User: The target is a putative bacterial pterin-4-alpha-carbinolamine dehydratase: MKLIDQHCTHGAPALDPATIQTRLLDVPEWQAIDGTIAREFTFANYRATIDFVNAIANMAEAQNHHPEMTVGYRRCTVAYTTHSAGGALSDNDFICAARADAIYVQGPSA

The starting antibody Fv, numbered sequentially along its heavy (HC) and light (LC) chains, is: VH: EVTLKESGPALVKPTQTLTLTCTFSGFSLSTSGLEAGWIRQPPGKALEWLANIFVADEKNYNPSLKNRLTISKDTSKNQVVLTMTNMDPVDTATYYCARVLNQAFDVWGQGTMVTVSS VL: DIQMTQSPSSLSASVGDRVTITCLASEDVNKYLAWYQQKPGKAPKLLIYAASKLQSGVPSRFSGSGSGTDYTLTISSLQPEDFATYYCQQDVSEAETFGGGTKVEIK

Computed backbone of the complex, before any changes:
């Protein structure tokens, strides 16, 4: 089952390092640092940046799994970690990373 | 390996419209999402950015040329297309297409020389 | 839009020399700056992105540094294949701009 077809679950457990490496192959543009995965997204202008931010927010609400976002003029960094797993990575982080990638490729109105 | 190739006319008369096509190989526009741009270089002069097209089909244009430029994607042909209206001899240049990755032009085509003269 | 001023416009150097090229932006570009090498009759080649990150396949004698408005490309020991024109380029604004270029010639 593809990550984008999965849904976040309450209490998802911390992943071991080998599983993290496998999941990163499904989201190759994301970088893992200290229990966090992050990606910087780029846009033509501020309107496009904000439209993406709103689409991520809608997806995060639907999944009940929320990122940290740093929003610039033409850039947005999305960072995921699972606080209930002690600030480690869980499958929820990778599910939402894959969904964020899909939003970026398709555009926020899709 | 990603490669890009520009195609279009080598000679254009003043006032005509130039259409240039950039064809991608080793990469699919329909499945991968792509940022790309066009850059030109008059003989012996500096590089000049013309336009970019983004993953969500948004576009940025050089402000001094905006009313003359149109950039588009044709994902079924794996192509990015630039149209420039009302060509003038000062537009004589080598025209490059390039892929954008990490907010830089990481892969360039070899360029196509376009001469504008009567 | 953001003006990019490169200096010098040209320089002469010998193989083995340390070469520095500067790029001054008219406003803060926040390290969204790239460096390109172009040899006569060839397309430009990316050397450095994000001000200091080396593109894959580029020799480690090339390095980039700087922040804010002031950026530098350094070639630590010039090689025969490094005689070329170098361009900086900013990607912080909606209108991308290149510097005027720096031609590096053999002494």
């Amino acid at each position: 089952m593809k990550l984008i077809d999965q849904h976040c679950t309450h209490g998802a457990p911390a992943l071991d390092p080998a599983t993290i490496q496998t999941r990163l192959l499904d989201v190759p543009e994301w970088q893992a640092i200290d229990g966090t995965i992050a990606r910087e997204f780029t846009f033509a202008n501020y309107r496009a940046t904000i439209d993406f931010v709103n689409a991520i927010a809608n997806m995060a609400e639907a999944q009940n799994h929320h990122p940290e976002m740093t929003v610039g003029y033409r850039r947005c960094t999305v960072a995921y970690t699972t606080h209930s797993a002690g600030g480690a990575l869980s499958d929820n982080d990778f599910i939402c990373a894959a969904r964020a990638d899909a939003i970026y490729v398709q555009g926020p109105s899709a | 390996e990603v490669t890009l190739k520009e195609s279009g006319p080598a000679l254009v008369k003043p006032t005509q419209t130039l259409t240039l096509t950039c064809t991608f190989s080793g990469f699919s526009l329909s499945t991968s999402g792509l940022e790309a741009g066009w850059i030109r270089q008059p003989p012996g002069k500096a590089l000049e950015w013309l336009a970019n097209i983004f993953v969500a089909d948004e576009k940025n244009y050089n402000p001094s040329l905006k009313n003359r430029l149109t950039i588009s994607k044709d994902t079924s042909k794996n192509q990015v297309v630039l149209t420039m209206t009302n060509m003038d001899p000062v537009d004589t240049a080598t025209y490059y297409c390039a892929r954008v990755l990490n907010q830089a032009f990481d892969v360039w085509g070899q360029g196509t020389m376009v001469t504008v003269s009567s | 839009d953001i003006q990019m001023t490169q200096s010098p416009s040209s320089l002469s150097a010998s193989v083995g020399d340390r070469v520095t090229i500067t790029c001054l932006a008219s406003e803060d570009v926040n390290k969204y700056l790239a460096w390109y090498q172009q040899k006569p009759g060839k397309a430009p080649k990316l050397l450095i992105y994000a001000a200091s990150k080396l593109q894959s396949g580029v020799p480690s004698r090339f390095s980039g540094s700087g922040s804010g408005t002031d950026y530098t490309l350094t070639i630590s020991s010039l090689q025969p294949e490094d005689f070329a024109t170098y361009y900086c380029q900013q990607d912080v604004s909606e209108a991308e701009t290149f510097g005027g270029g720096t031609k590096v010639e053999i002494k």

Advisor: All structures and binding outcomes here are computed predictions, not measurements.

User: The first step is HC N60G + LC E94Y. N60 hydrogen-bonds to the backbone of target A44, while E94 lies against target N45 and hydrogen-bonds to Y73. Would the pair make binding worse or better?

Advisor: Far worse, by prediction, so the starting design remains the parent, the one to beat. No reliable bound arrangement emerges. Losing either hydrogen bond could matter, but this step cannot separate them.

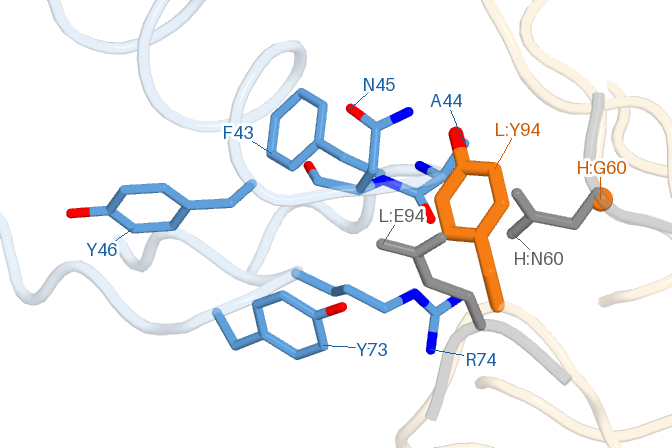
HC N60G + LC E94Y overlaid on the parent's pose, with old side chains gray, new ones orange, and target residues including A44, N45 and Y73 blue. Only one of the repeated predictions is pictured each time, with dashes for its possible hydrogen bonds; the text goes by what most predictions agree on, which may be fewer bonds.

User: LC D91 forms salt bridges and backbone hydrogen bonds with target R74 and R75. With LC D91S, would the complex be more or less stable?

Advisor: Much less stable in the model, which cannot place the variant with confidence. Neutral serine probably leaves both arginines short of a charge partner.

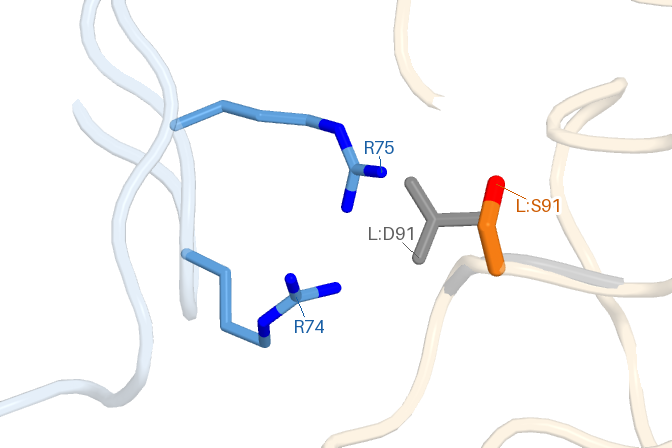
LC D91S overlaid on the parent's pose, beside target R74 and R75.

User: HC N60Y replaces the asparagine bonded to target A44 with a ring. Is affinity expected to increase?

Advisor: No, a large decrease is expected, and the pose is uncertain. Tyrosine may be unable to reproduce the small amide's close fit to the target backbone.

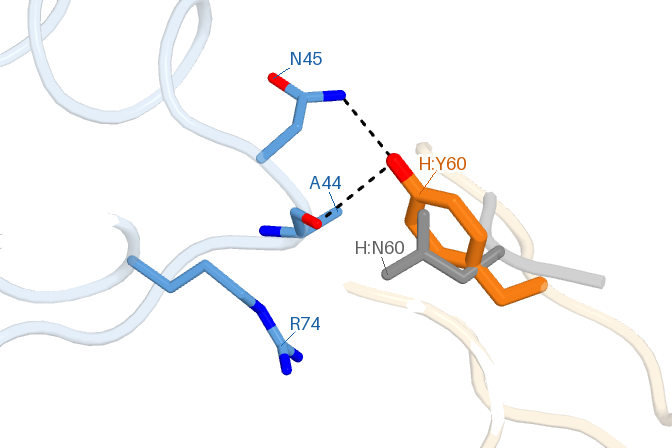
HC N60Y with target A44, N45 and R74.

User: What's the verdict on LC E94M, changing only the glutamate against target N45 and Y73?

Advisor: Unfavorable: far weaker predicted binding, with no dependable structure. Methionine has similar reach but no carboxylate, suggesting that this site needs the polar, charged tip.

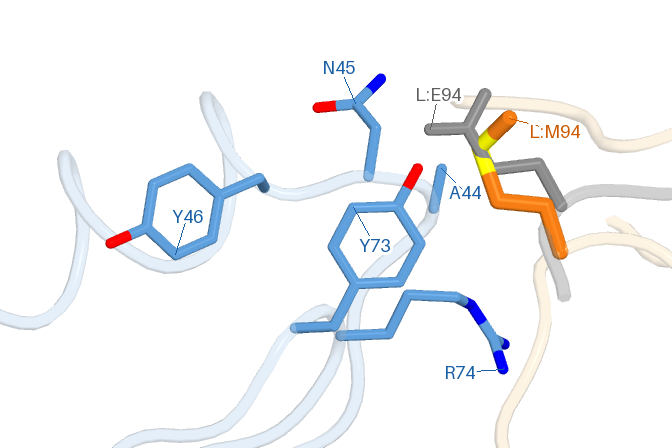
LC E94M near target N45, Y73 and R74.

User: LC V92 only grazes target Y73, R74 and R75. Would LC V92Y make binding worse or better?

Advisor: Better, the prediction says, and this becomes the parent. Y92 rests against target Y73 and makes a backbone hydrogen bond to R74. A larger, uncharged residue may settle more comfortably along this target loop.

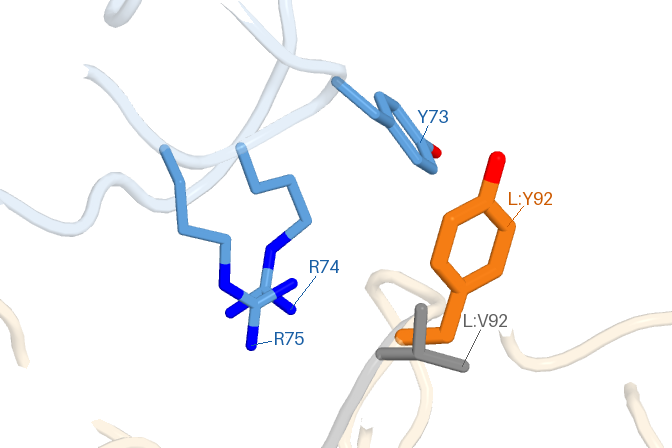
LC V92Y beside target Y73, R74 and R75.

User: LC Y92 leans on target Y73, and both it and LC S93 make backbone hydrogen bonds to R74. Would LC Y92F + LC S93N make the complex more or less stable?

Advisor: About equally stable as modelled, so the parent stays. Those contacts persist, F92 adds a backbone bond to target R75, and HC Q103 gains a hydrogen bond to target T42. The tyrosine hydroxyl seems dispensable, and backbone bonds can survive a side-chain swap.

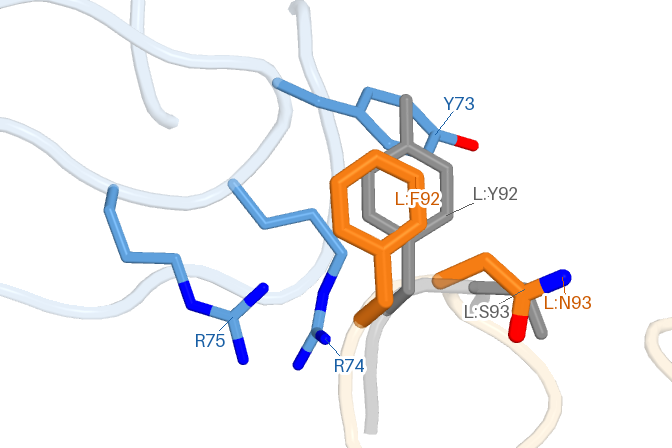
LC Y92F + LC S93N with target Y73, R74 and R75.

User: Is LC Y92R, replacing the ring against target Y73, expected to raise affinity?

Advisor: No, a decrease is expected. Arginine still meets target Y73, but the backbone bond to R74 goes, although HC F54 gains contact with target T42. Positive charge is probably unwelcome beside the target's two arginines.

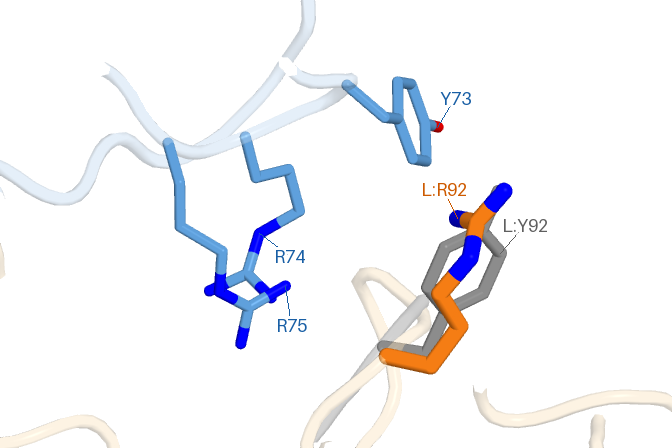
LC Y92R beside target Y73, R74 and R75.

User: HC E35 hydrogen-bonds to target T42. What's the verdict on HC E35D?

Advisor: Unfavorable: weaker computed binding. The variant's placement is unresolved, but aspartate keeps the charge while being one carbon shorter, so lost reach is a plausible cause.

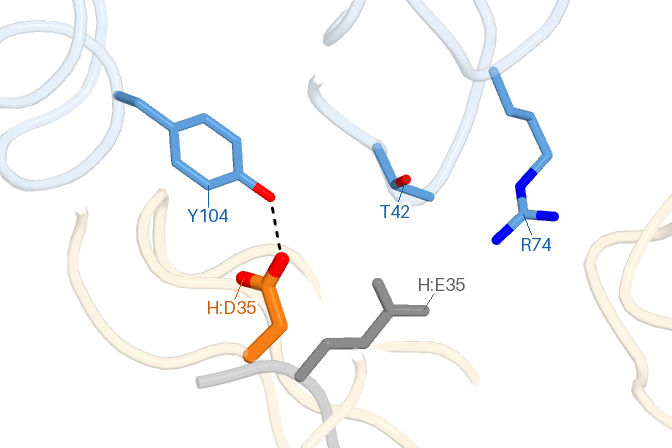
HC E35D with target T42, R74 and Y104.

User: HC V55 sits against Y104 and V105 on a target helix, and HC N60 bonds to target A44. Would HC V55K + HC N60H bind worse or better?

Advisor: Far worse in the prediction, with no trustworthy pose. Lysine brings charge to a hydrophobic patch and histidine may miss the backbone bond. Either could be responsible.

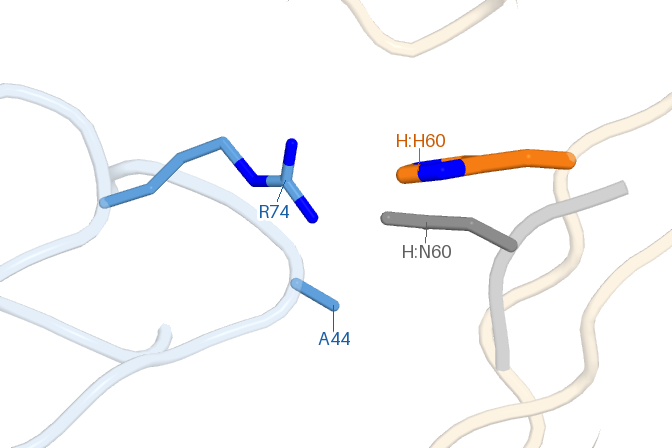
HC N60H near target A44 and R74.

User: HC S32 just brushes target V105. Would HC S32L make the complex more or less stable?

Advisor: Predicted stability is about the same, so serine stays. Leucine only skims target P28, E29 and V105, apparently too peripheral to add useful packing.

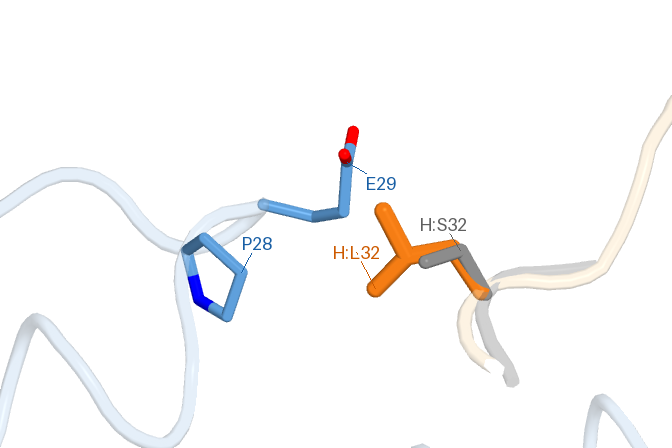
HC S32L with target P28 and E29.

User: LC Y92M trades the ring on target Y73 for a flexible chain. Should affinity rise?

Advisor: No real change is expected, and tyrosine is kept. Methionine has only glancing contact with target Y73, R74 and R75, while HC Q103 gains a hydrogen bond to target T42. The contacts don't readily explain the tie, but a ring appears optional.

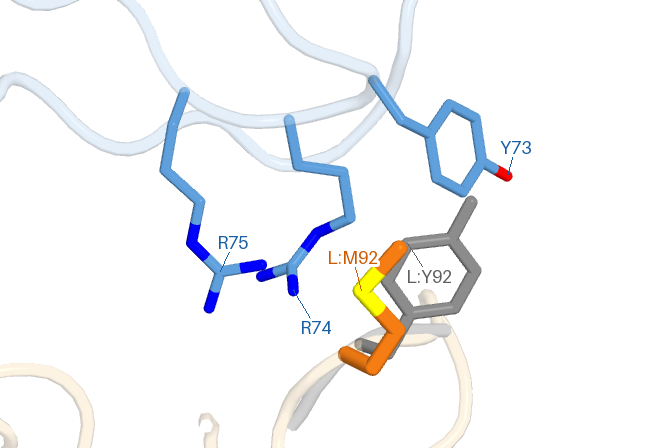
LC Y92M beside target Y73, R74 and R75.

User: HC A56 scarcely reaches target Y104 and G107. HC Q103 hydrogen-bonds to target E40 and lies against T42 and R75. What's the verdict on HC A56N + HC Q103D?

Advisor: Favorable: stronger predicted binding, and both enter the parent. D103 forms a salt bridge with target R75 and a hydrogen bond with T42, despite sitting near the like-charged E40. N56 makes only faint contacts. The salt bridge may outweigh the repulsion, though neither substitution is tested alone.

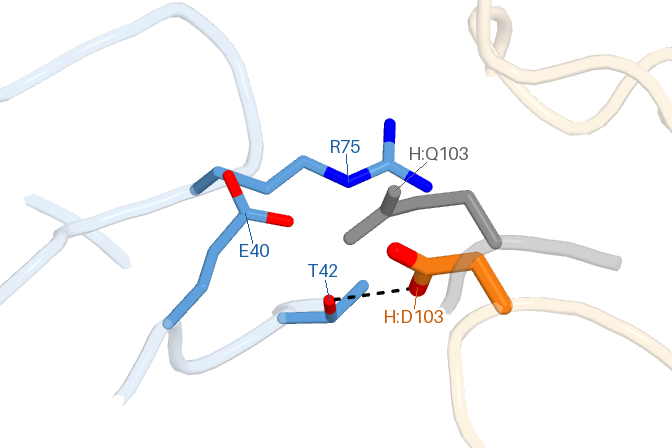
HC Q103D with target E40, T42 and R75.

User: In this parent, would LC Y92F alone, removing the hydroxyl from the ring on target Y73, be worse or better?

Advisor: Neither, by prediction, so Y92 remains. Phenylalanine keeps the contacts and adds a backbone bond to target R75, again suggesting that the hydroxyl contributes little.

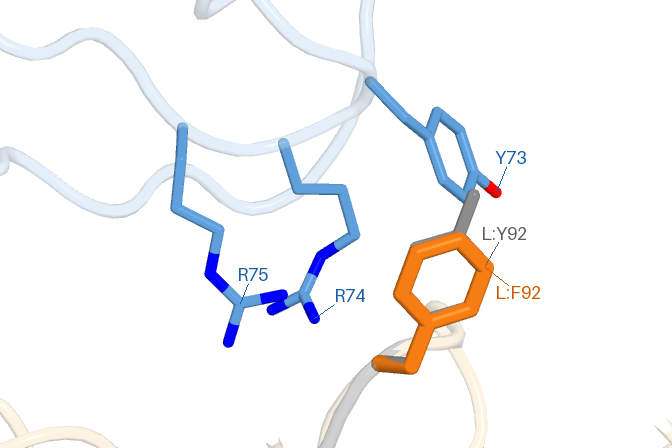
LC Y92F beside target Y73, R74 and R75.

User: LC Y32 hydrogen-bonds to target E40 and presses against E40 and R75. Would LC Y32Q leave the complex more or less stable?

Advisor: Less stable, as computed. Glutamine bonds to target R75 but lets go of E40. HC D103 loses its hold on target T42, which HC E35 picks up, and LC S93 loses its backbone bond to target R74. The ring may help seat both chains.

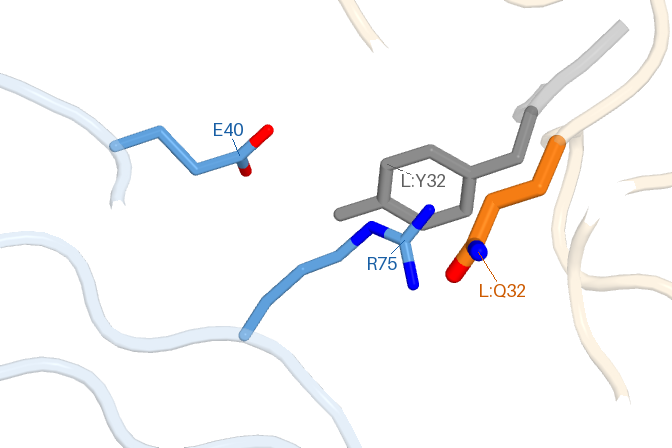
LC Y32Q with target E40 and R75.

User: HC D103 pairs with target R75 and bonds to T42. Is HC D103E expected to increase affinity?

Advisor: No, it is expected to fall. Glutamate keeps the hydrogen bond to target T42 but loses the packing there and the salt bridge. The longer acid seems to bear the repulsion from target E40 without the compensation.

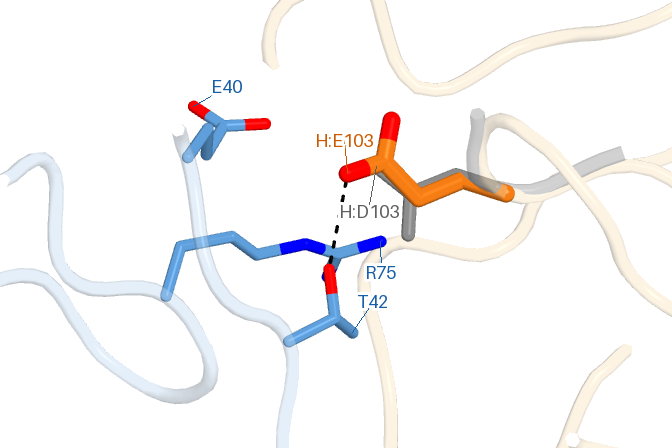
HC D103E near target E40, T42 and R75.

User: HC E58 rests on target A44. What's the verdict on HC E58A?

Advisor: Favorable: modelled binding strengthens, making this the parent. Alanine hardly reaches target A44, while HC F54 gains contact with target T42. Trimming the glutamate may let the binder loop settle or avoid partly burying a charge, but the contacts leave the cause open.

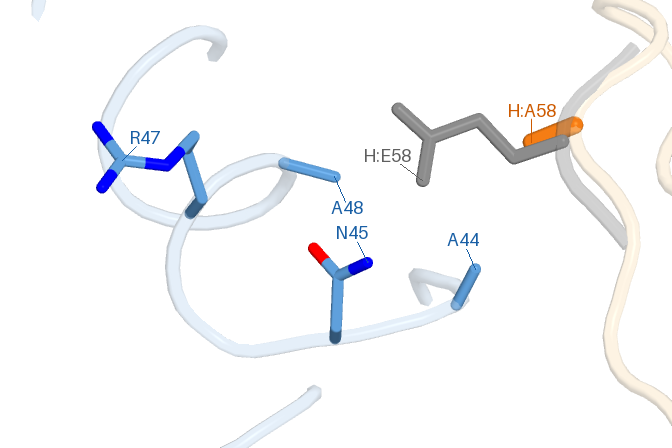
HC E58A with target A44, N45, R47 and A48.

User: HC F54 now covers T42, F43 and A44 on a target strand. Would HC F54L make binding worse or better?

Advisor: Worse, according to the model. Leucine retains only target F43, and a new backbone bond from LC Y92 to target R75 does not compensate. The broad, flat ring probably spans the strand better.

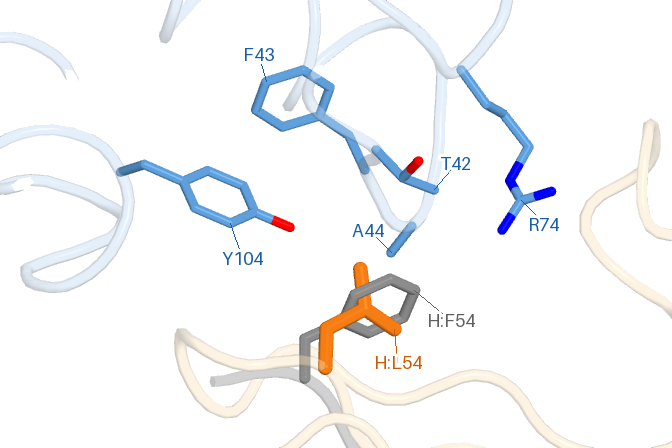
HC F54L beside target T42, F43 and A44.

User: LC Y92 still contacts target Y73 and bonds to R74. With LC Y92K, would the complex be more or less stable?

Advisor: Less stable, by prediction. K92 makes backbone bonds to target R74 and R75 but leaves Y73. Packing also lapses between HC F54 and target T42, and between HC N56 and target G107. As with arginine, positive charge is the likely problem.

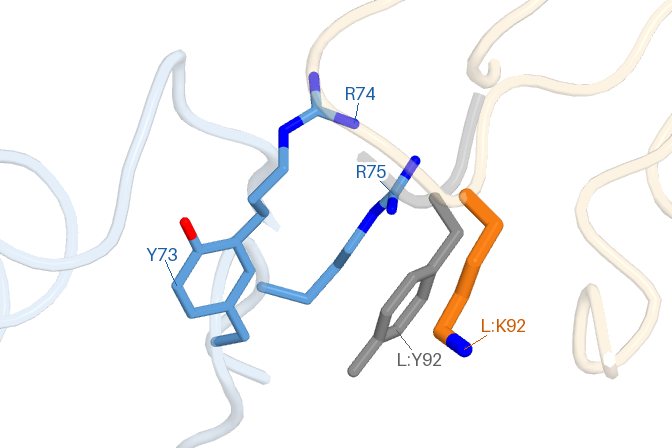
LC Y92K with target Y73, R74 and R75.

User: Which design comes out best overall?

Advisor: The one carrying HC A56N + HC E58A + HC Q103D + LC V92Y. It is predicted to bind far better than the start, with moderate confidence in its interface: VH: EVTLKESGPALVKPTQTLTLTCTFSGFSLSTSGLEAGWIRQPPGKALEWLANIFVNDAKNYNPSLKNRLTISKDTSKNQVVLTMTNMDPVDTATYYCARVLNDAFDVWGQGTMVTVSS VL: DIQMTQSPSSLSASVGDRVTITCLASEDVNKYLAWYQQKPGKAPKLLIYAASKLQSGVPSRFSGSGSGTDYTLTISSLQPEDFATYYCQQDYSEAETFGGGTKVEIK

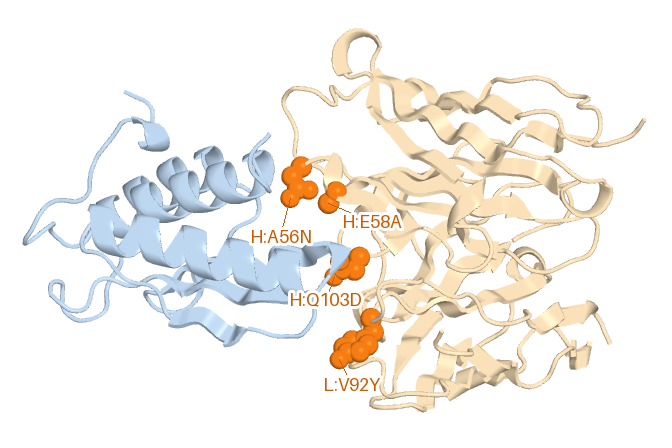
The whole final complex, with the target pale blue, the binder pale orange and side chains differing from the start as orange spheres.

User: What does this target want from a binder?

Advisor: The predictions favor acids facing target R74 and R75, with aspartate at LC 91 and at HC 103. Around target Y73, they favor glutamate at LC 94 and a large, uncharged residue at LC 92, where tyrosine, phenylalanine and methionine fare alike.

Along the target strand from E40 to A44, they favor aromatic rings at LC 32 and HC 54, asparagine at HC 60 to bond with the backbone, and a small alanine at HC 58. Glutamate is preferred to aspartate at HC 35, although its hydrogen bond is absent from the final model. HC V55 supplies hydrophobic contact with the target helix, and HC N56 meets target G107, though neither is tested alone.

They argue against positive charge at LC 92, removing the acids at LC 91 or LC 94, lengthening HC D103, replacing HC N60, or giving up the rings of LC Y32 and HC F54.